Fitting a minibinder to an Ectocarpus RNase H-like domain

A phenylalanine on one of the target's strands lies at the heart of this site, with nonpolar side chains nearby and charged ones around them. The target is a reverse transcriptase RNase H-like domain-containing protein from Ectocarpus sp. CCAP 1310/34, possibly a single domain of it.

Target sequence: MVDLTKKDAVKSVAKRWGPKHDEAFAEVKRLLTNAPVLHFPDFSKEFVIHVDASEVGAGAFLAQQNGDDVNIVAYFSQRFNKSQQHYSATMKECYAVVLAIQHWRPYLWGRHFTCVTDHAALRYLYTMQDTSNMLTRWAIALQSFDFTTIPSLD

Starting binder, 91 residues: MLSPPDQEILAGVLARIGRVLMRLYFSTDDPERRERILRQVRQLAAAIGRLFPDFARDFEYAARNARSAREFDRLADEGLERFIREVRAER

Structure prediction before any mutation:
């Protein structure tokens, strides 16, 4: 039950996003970690990342094929700042891929992995001639990793 | 309680995990493999239910009623879309 009024909601939202909201996020992580959804990584097997972007942020999960099963190892989310929310849909997807790969560098560095994404965004990044410092940094960040991109099915 | 943007992003990740599991489910006729996948789907649904009860109901409906991976994707996307609309309306 929420006890907020319209005017109090504006102030209450700002106050509730401090340390108390960090605790709520940590509680969500504990619930998902304790559910039998998440598995310990097996570094003898290939990793797959699934990346998606929305209007408001990047979301991803890290997985491995284990026989006929898919083992979910971790998930990741990060809000876009105000400037990033104005990126095109393609740029948001590129940035989400960069964020996810950098976040999981300890799992992905030095080995081949598969990146599943909804857009052919990385083909755009590698084929366009853009002098933007941002896109150049993203391309540099990704070129040290060894991965195959597969489009999300349908 | 998570912020509205964090709720949207997390719900999207959970839905995508569901899509992967249900595509595996529909890719096999082996009853034992199907049952293992269904256990993972039920565990995911339970986790969703602790966080987002209305979204969990839509997710469970999709998992129980879809007759193909494509139909699951459609039903799950509809449920996610409703959830995102509700989250945004609560600003």
């Amino acid at each position: 039950m929420v006890d907020l009024t319209k005017k109090d909601a504006v102030k209450s939202v700002a106050k509730r996003w401090g340390p108390k909201h960090d605790e709520a996020f940590a509680e969500v992580k504990r619930l998902l970690t304790n559910a039998p959804v998440l598995h310990f990584p097996d570094f003898s097997k290939e990793f797959v990342i699934h990346v998606d972007a929305s209007e408001v942020g990047a979301g991803a999960f890290l997985a491995q094929q284990n026989g006929d099963d898919v083992n979910i190892v971790a998930y990741f989310s990060q809000r876009f700042n105000k400037s990033q929310q104005h990126y095109s849909a393609t740029m948001k997807e590129c940035y989400a891929v960069v964020l996810a790969i950098q976040h999981w560098r300890p799992y992905l560095w030095g080995r081949h992995f598969t990146c599943v994404t909804d857009h052919a965004a990385l083909r755009y990044l590698y084929t366009m001639q853009d002098t933007s410092n941002m896109l150049t940094r993203w391309a540099i960040a990704l070129q040290s990793f060894d991965f195959t991109t597969i489009p999300s099915l349908d | 309680m998570l912020s509205p943007p964090d709720q949207e992003i997390l719900a999207g990740v959970l839905a995508r995990i569901g899509r992967v599991l249900m595509r595996l489910y529909f890719s096999t006729d082996d009853p034992e493999r199907r049952e293992r996948i269904l256990r993972q789907v039920r565990q995911l649904a339970a986790a969703i239910g602790r966080l987002f009860p209305d979204f969990a109901r839509d997710f469970e409906y999709a998992a129980r009623n879809a007759r193909s991976a494509r139909e699951f994707d459609r039903l799950a996307d509809e449920g996610l879309e409703r959830f995102i609309r509700e989250v945004r309306a609560e600003r």

The binder's first helix lies across the target's strands, reaching from target Arg79 past Phe61. Its second helix meets a target helix around Leu32 and the stretch from Asp68 to Val70. All structures and outcomes here come from computation, and none from measurement. Each variant is compared with the template, meaning the best design so far, and an edit is carried forward only where stated.

Binder Val13, in the first helix, rests against target Gly59 and Phe61. What does Val13Ala do?

Result: Predicted binding is reduced, and the binder can no longer be placed reliably. Glycine has no side chain, so valine probably fills a space above it that alanine leaves empty.

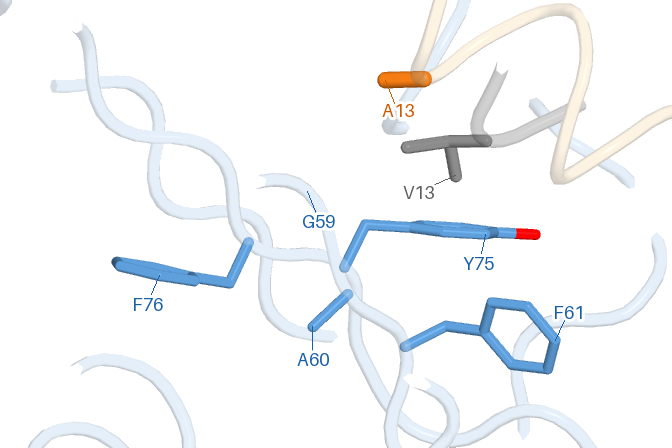
Val13Ala beside target Gly59 and Phe61, with the old side chain gray, the new one orange and target residues blue. Each close-up shows one of several predicted models, with close polar atoms joined by dashes; the text goes by what most predictions agree on, which may be fewer bonds.

Binder Gln40, in the second helix, hydrogen-bonds to the backbone of target Val70. How does Gln40Lys fare?

Result: Predicted binding is essentially unchanged. Lysine keeps that bond and adds one to target Asn71, while binder Leu2 loses target Val28 and binder Arg23 loses its bond to target Leu153. Gains and losses may cancel.

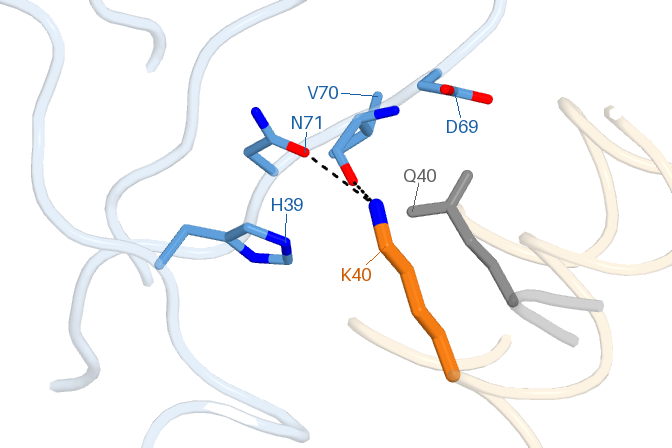
Gln40Lys with target Asp69, Val70 and Asn71.

Binder Gln43, a turn further along, lies against target Pro36. What follows from Gln43Glu?

Result: The modelled interface holds steady. Glutamate touches the same proline, suggesting that this contact depends on the shape the two side chains share more than on charge.

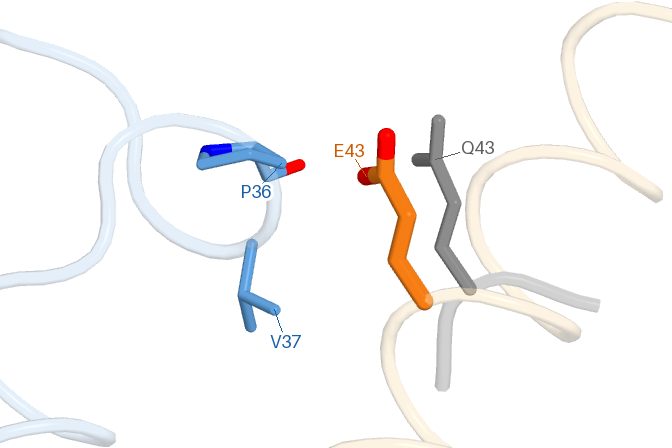
Gln43Glu with target Pro36 and Val37.

What if binder Val13, over target Gly59 and Phe61, becomes aromatic through Val13Tyr?

Result: The modelled interface deteriorates, with no dependable docking arrangement. Tyrosine is probably too bulky. Together with the alanine variant, this points to a space roughly the size of valine.

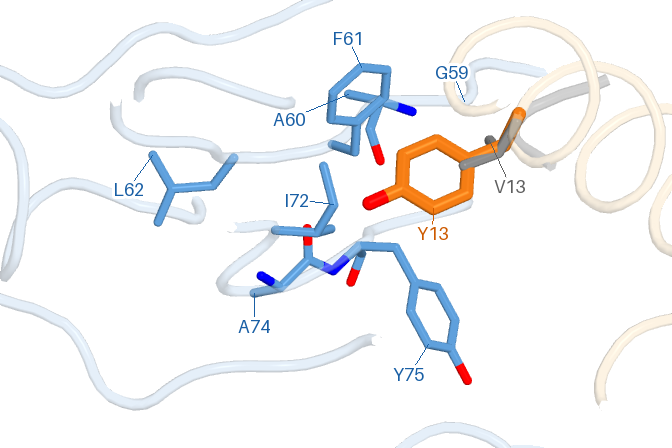
Val13Tyr overlaid on the template's pose, near target Gly59, Phe61 and Tyr75.

Binder Ile9, in the first helix, nestles among target Val56, Gly57, Ser77 and Arg79. What is the effect of Ile9Ser?

Result: Predicted binding is reduced, and the binder's position becomes uncertain. Small, polar serine presumably cannot cover the surface that isoleucine buries.

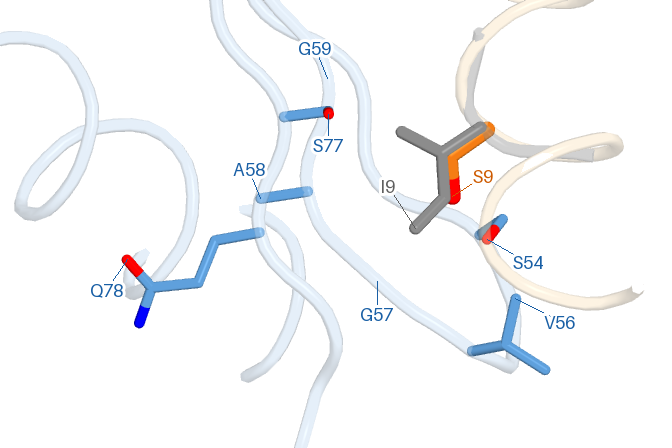
Ile9Ser overlaid on the template's pose, near target Val56, Gly57 and Ser77.

Binder Arg16, also in the first helix, lies against target Asp52 and Phe61, forms salt bridges with Asp52 and Asp118, and hydrogen-bonds to Ser152. How does Arg16Phe compare?

Result: The modelled interface deteriorates, and no clear binding mode emerges. Phenylalanine offers nonpolar surface but cannot pair with aspartate, which is the likely cost.

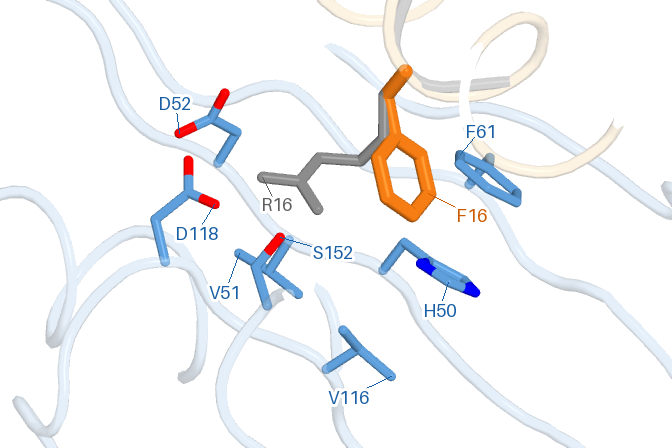
Arg16Phe overlaid on the template's pose, near target Asp52, Phe61 and Asp118.

Binder Ala47, in the second helix, only grazes target Leu32 and Ala35. What happens with Ala47Val?

Result: The modelled interface improves greatly, and this variant becomes the template. Valine settles against target Leu32, probably closing a hydrophobic gap with its extra methyl groups. The gain comes even though binder Arg16 and Arg23 lose their respective hydrogen bonds to target Ser152 and Leu153.

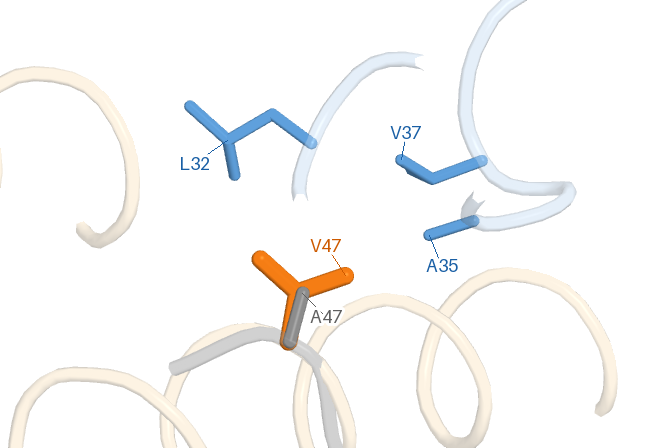
Ala47Val with target Leu32, Ala35 and Val37.

Binder Leu10, in the first helix, lightly brushes target Val28. What does Leu10Phe bring?

Result: Predicted binding is sharply reduced. The ring reaches target Val28 and Tyr75, so the contacts alone do not explain the loss. A rigid ring may fit here only with strain.

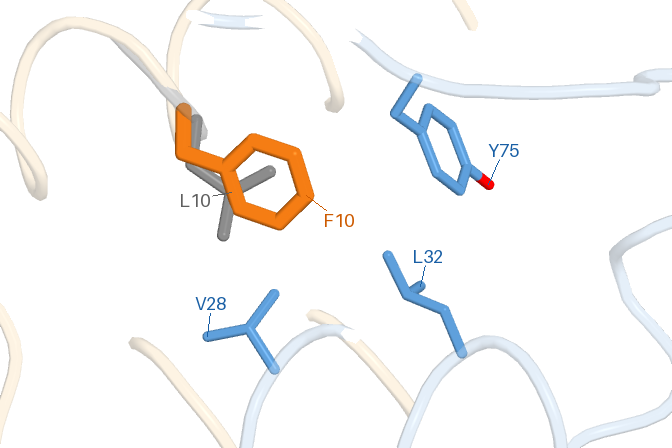
Leu10Phe with target Val28, Leu32 and Tyr75.

Binder Pro4 begins the first helix and makes no lasting contact with the target. How does Pro4Met fare?

Result: The modelled interface deteriorates markedly. Methionine makes no lasting contact either, leaving no direct explanation. Proline often suits the first turn of a helix and may help position the neighbouring residues that do touch the target.

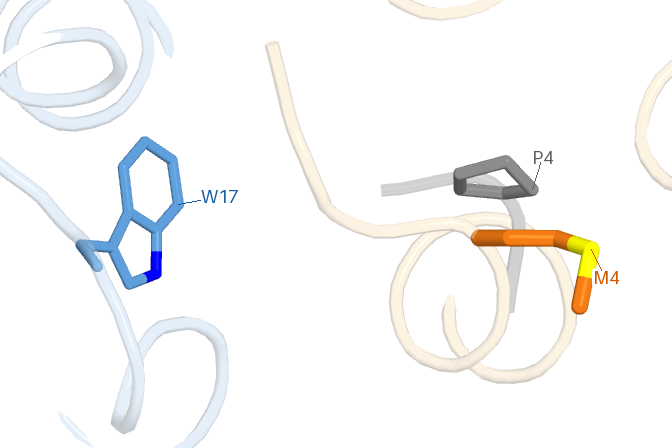
Pro4Met with target Trp17.

Binder Ser3, in the loop before that helix, is just within reach of target Arg79. What comes of Ser3Glu?

Result: Predicted binding is improved, and the edit joins Ala47Val in the template. Glutamate forms a salt bridge with target Arg79, which already pairs with binder Asp6. The added charge attraction is the likely benefit.

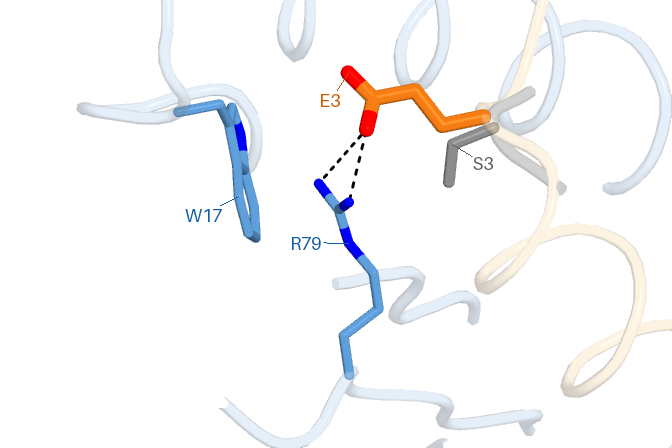
Ser3Glu with target Trp17 and Arg79.

Binder Gln40 still bonds to the backbone of target Val70. What does Gln40Ala do?

Result: Predicted binding is greatly reduced, and the binder has no well-defined placement. Glutamine and lysine can both reach that backbone and donate a hydrogen bond. Alanine's side chain cannot, which plausibly explains the difference.

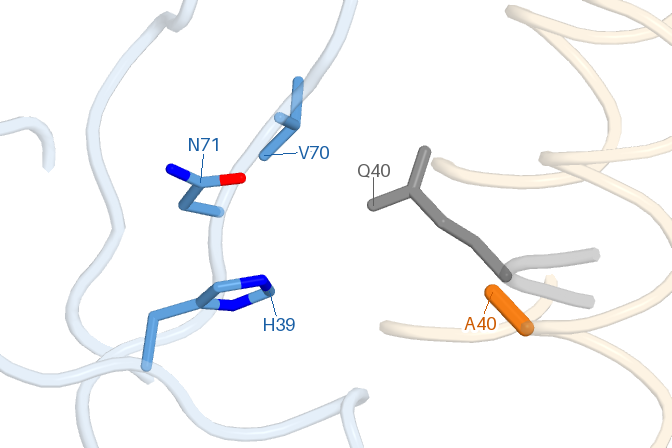
Gln40Ala with target His39, Val70 and Asn71.

Binder Arg33, early in the second helix, leans on target Asp68. What is the effect of Arg33Ile?

Result: The modelled interface deteriorates severely, leaving the arrangement of the two chains in doubt. Target Asp68 and Asp69 form an acidic patch that probably suits a long, positive side chain better than a branched, nonpolar one.

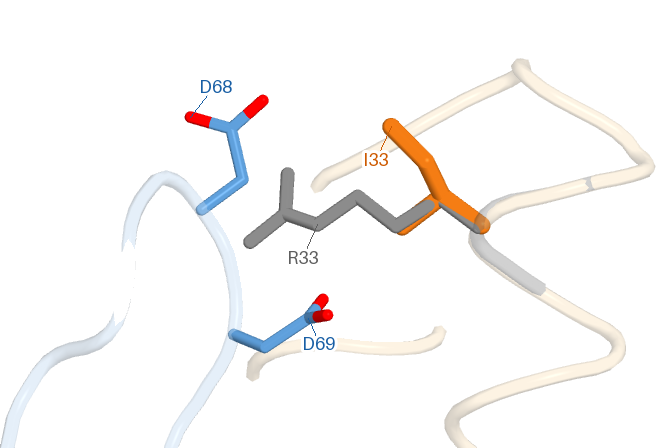
Arg33Ile overlaid on the template's pose, near target Asp68 and Asp69.

Binder Ile17, in the first helix, touches target Phe61, Ile72 and Tyr75. How does Ile17Met compare?

Result: The modelled interface improves, and the template takes on this edit. Methionine keeps target Phe61 and Ile72 but gives up Tyr75. Binder Leu10 now engages target Val28 and Tyr75, and binder Asp6 meets target Phe25, while binder Leu14 and Gln43 lose target Tyr75 and Val37, respectively. A flexible, unbranched side chain may let the helix seat more comfortably.

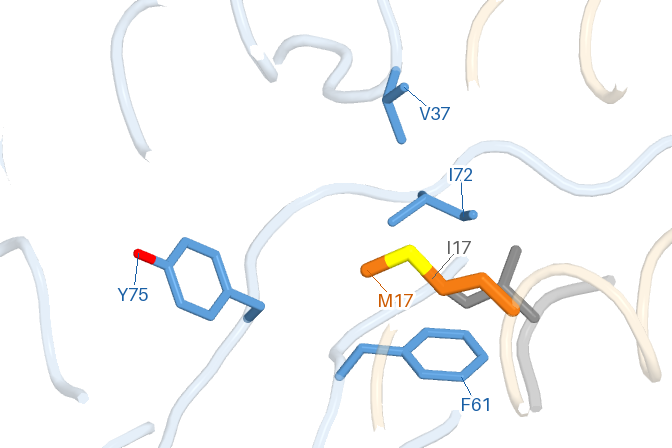
Ile17Met with target Phe61, Ile72 and Tyr75.

Binder Arg23, late in the first helix, touches target Asp154 and hydrogen-bonds to its backbone. What follows from Arg23Lys?

Result: Predicted binding is about unchanged. Lysine loses those contacts and only skims target Ser152, suggesting that this hold on the end of the target chain contributes little.

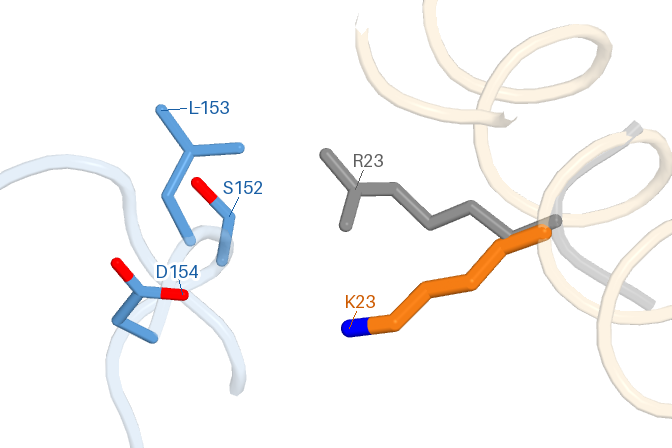
Arg23Lys with target Ser152, Leu153 and Asp154.

Binder Arg16 now lies against target Phe61 and Asp52, with a salt bridge to the latter. What happens with Arg16Trp?

Result: Predicted binding is strongly reduced, and the complex takes no reliable form. Like phenylalanine, tryptophan puts an uncharged ring beside an aspartate. Lost charge pairing and awkward shape could both contribute.

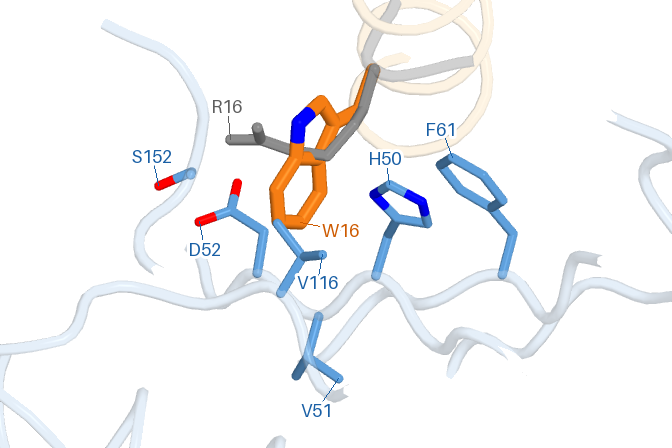
Arg16Trp with target His50, Asp52 and Phe61.

Binder Glu8, in the first helix, rests on target Val56. What does Glu8Asp do?

Result: The modelled interface deteriorates substantially. Aspartate has no persistent target contact, and the binder shifts. Binder Arg16 gains a salt bridge to target Asp118, and binder Met17 and Leu21 reach target Tyr75 and Ile72, respectively. However, binder Leu2 leaves target Ala24 and Val28, and binder Glu3 no longer lies snugly against target Arg79. Since charge is preserved, aspartate's shorter reach or weaker helix preference may be responsible.

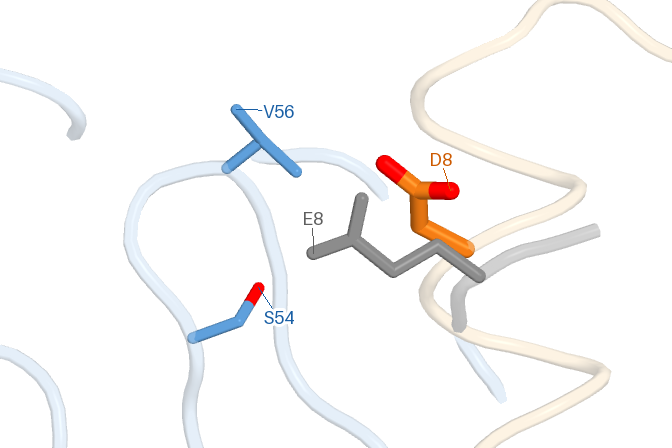
Glu8Asp with target Ser54 and Val56.

Binder Glu3 lies against target Arg79 and forms a salt bridge with it. How does the same shortening, Glu3Asp, fare in this loop?

Result: The modelled interface stays much the same, and the template keeps glutamate. Aspartate preserves both interactions, so charge seems to matter more than length here.

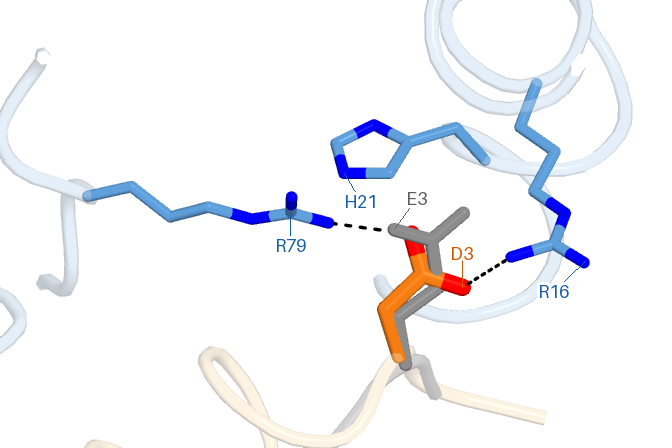
Glu3Asp with the target's Arg16, His21 and Arg79.

Binder Met17 sits against target Phe61 and Ile72. What is the effect of Met17Phe?

Result: Predicted binding is greatly reduced, although the ring keeps both partners. Binder Glu3, Val13 and Arg16 gain contacts with target His21, Tyr75 and His50, respectively, while binder Val20, Gln43 and Leu44 lose theirs with target Phe61, Ala35 and Val37. Bulkier than isoleucine or methionine, the ring may wedge part of the second helix away from the target.

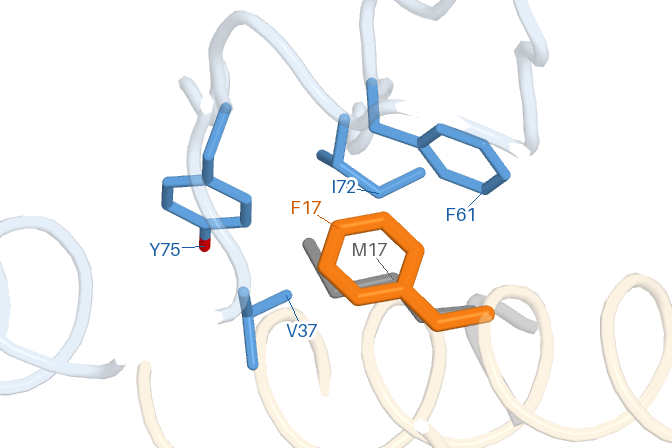
Met17Phe with target Val37, Phe61, Ile72 and Tyr75.

The best design overall is Ser3Glu/Ile17Met/Ala47Val, whose predicted binding is greatly improved over the start.

Final sequence: MLEPPDQEILAGVLARMGRVLMRLYFSTDDPERRERILRQVRQLAAVIGRLFPDFARDFEYAARNARSAREFDRLADEGLERFIREVRAER

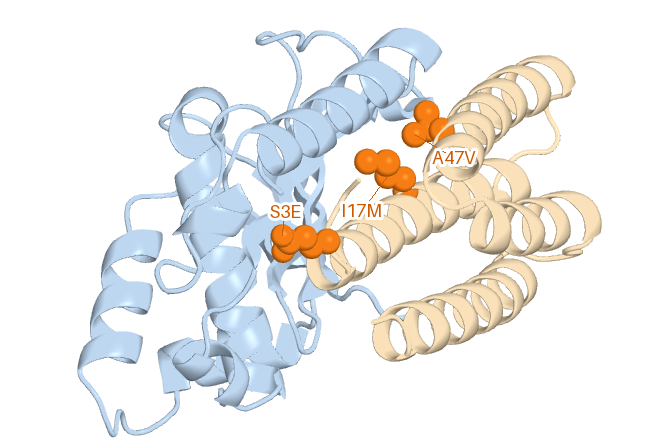
The whole final complex, with the target pale blue, the binder pale orange and the Ser3Glu/Ile17Met/Ala47Val side chains as orange spheres.

For this target, the predictions favor a closely fitted nonpolar centre. That means binder Ile9 beside target Val56 and Gly57, binder Val13 over target Gly59 and Phe61, a flexible binder Met17 against target Phe61 and Ile72, and binder Val47 against target Leu31 and Leu32.

Around that centre, they favor matching polar groups: either acidic residue at binder position 3 for target Arg79, binder Arg16 for target Asp52, binder Arg33 for target Asp68 and Asp69, and a long hydrogen-bond donor at binder position 40 for the backbone of target Val70. Binder positions 23 and 43 tolerate the similarly shaped replacements tried.

The predictions argue against aromatic rings at binder positions 10, 13, 16 and 17, small side chains at 9, 13 and 40, and nonpolar replacements for Arg16 or Arg33. They also favor keeping binder Pro4 and Glu8, which appear to matter more than their absent or sparse target contacts would suggest.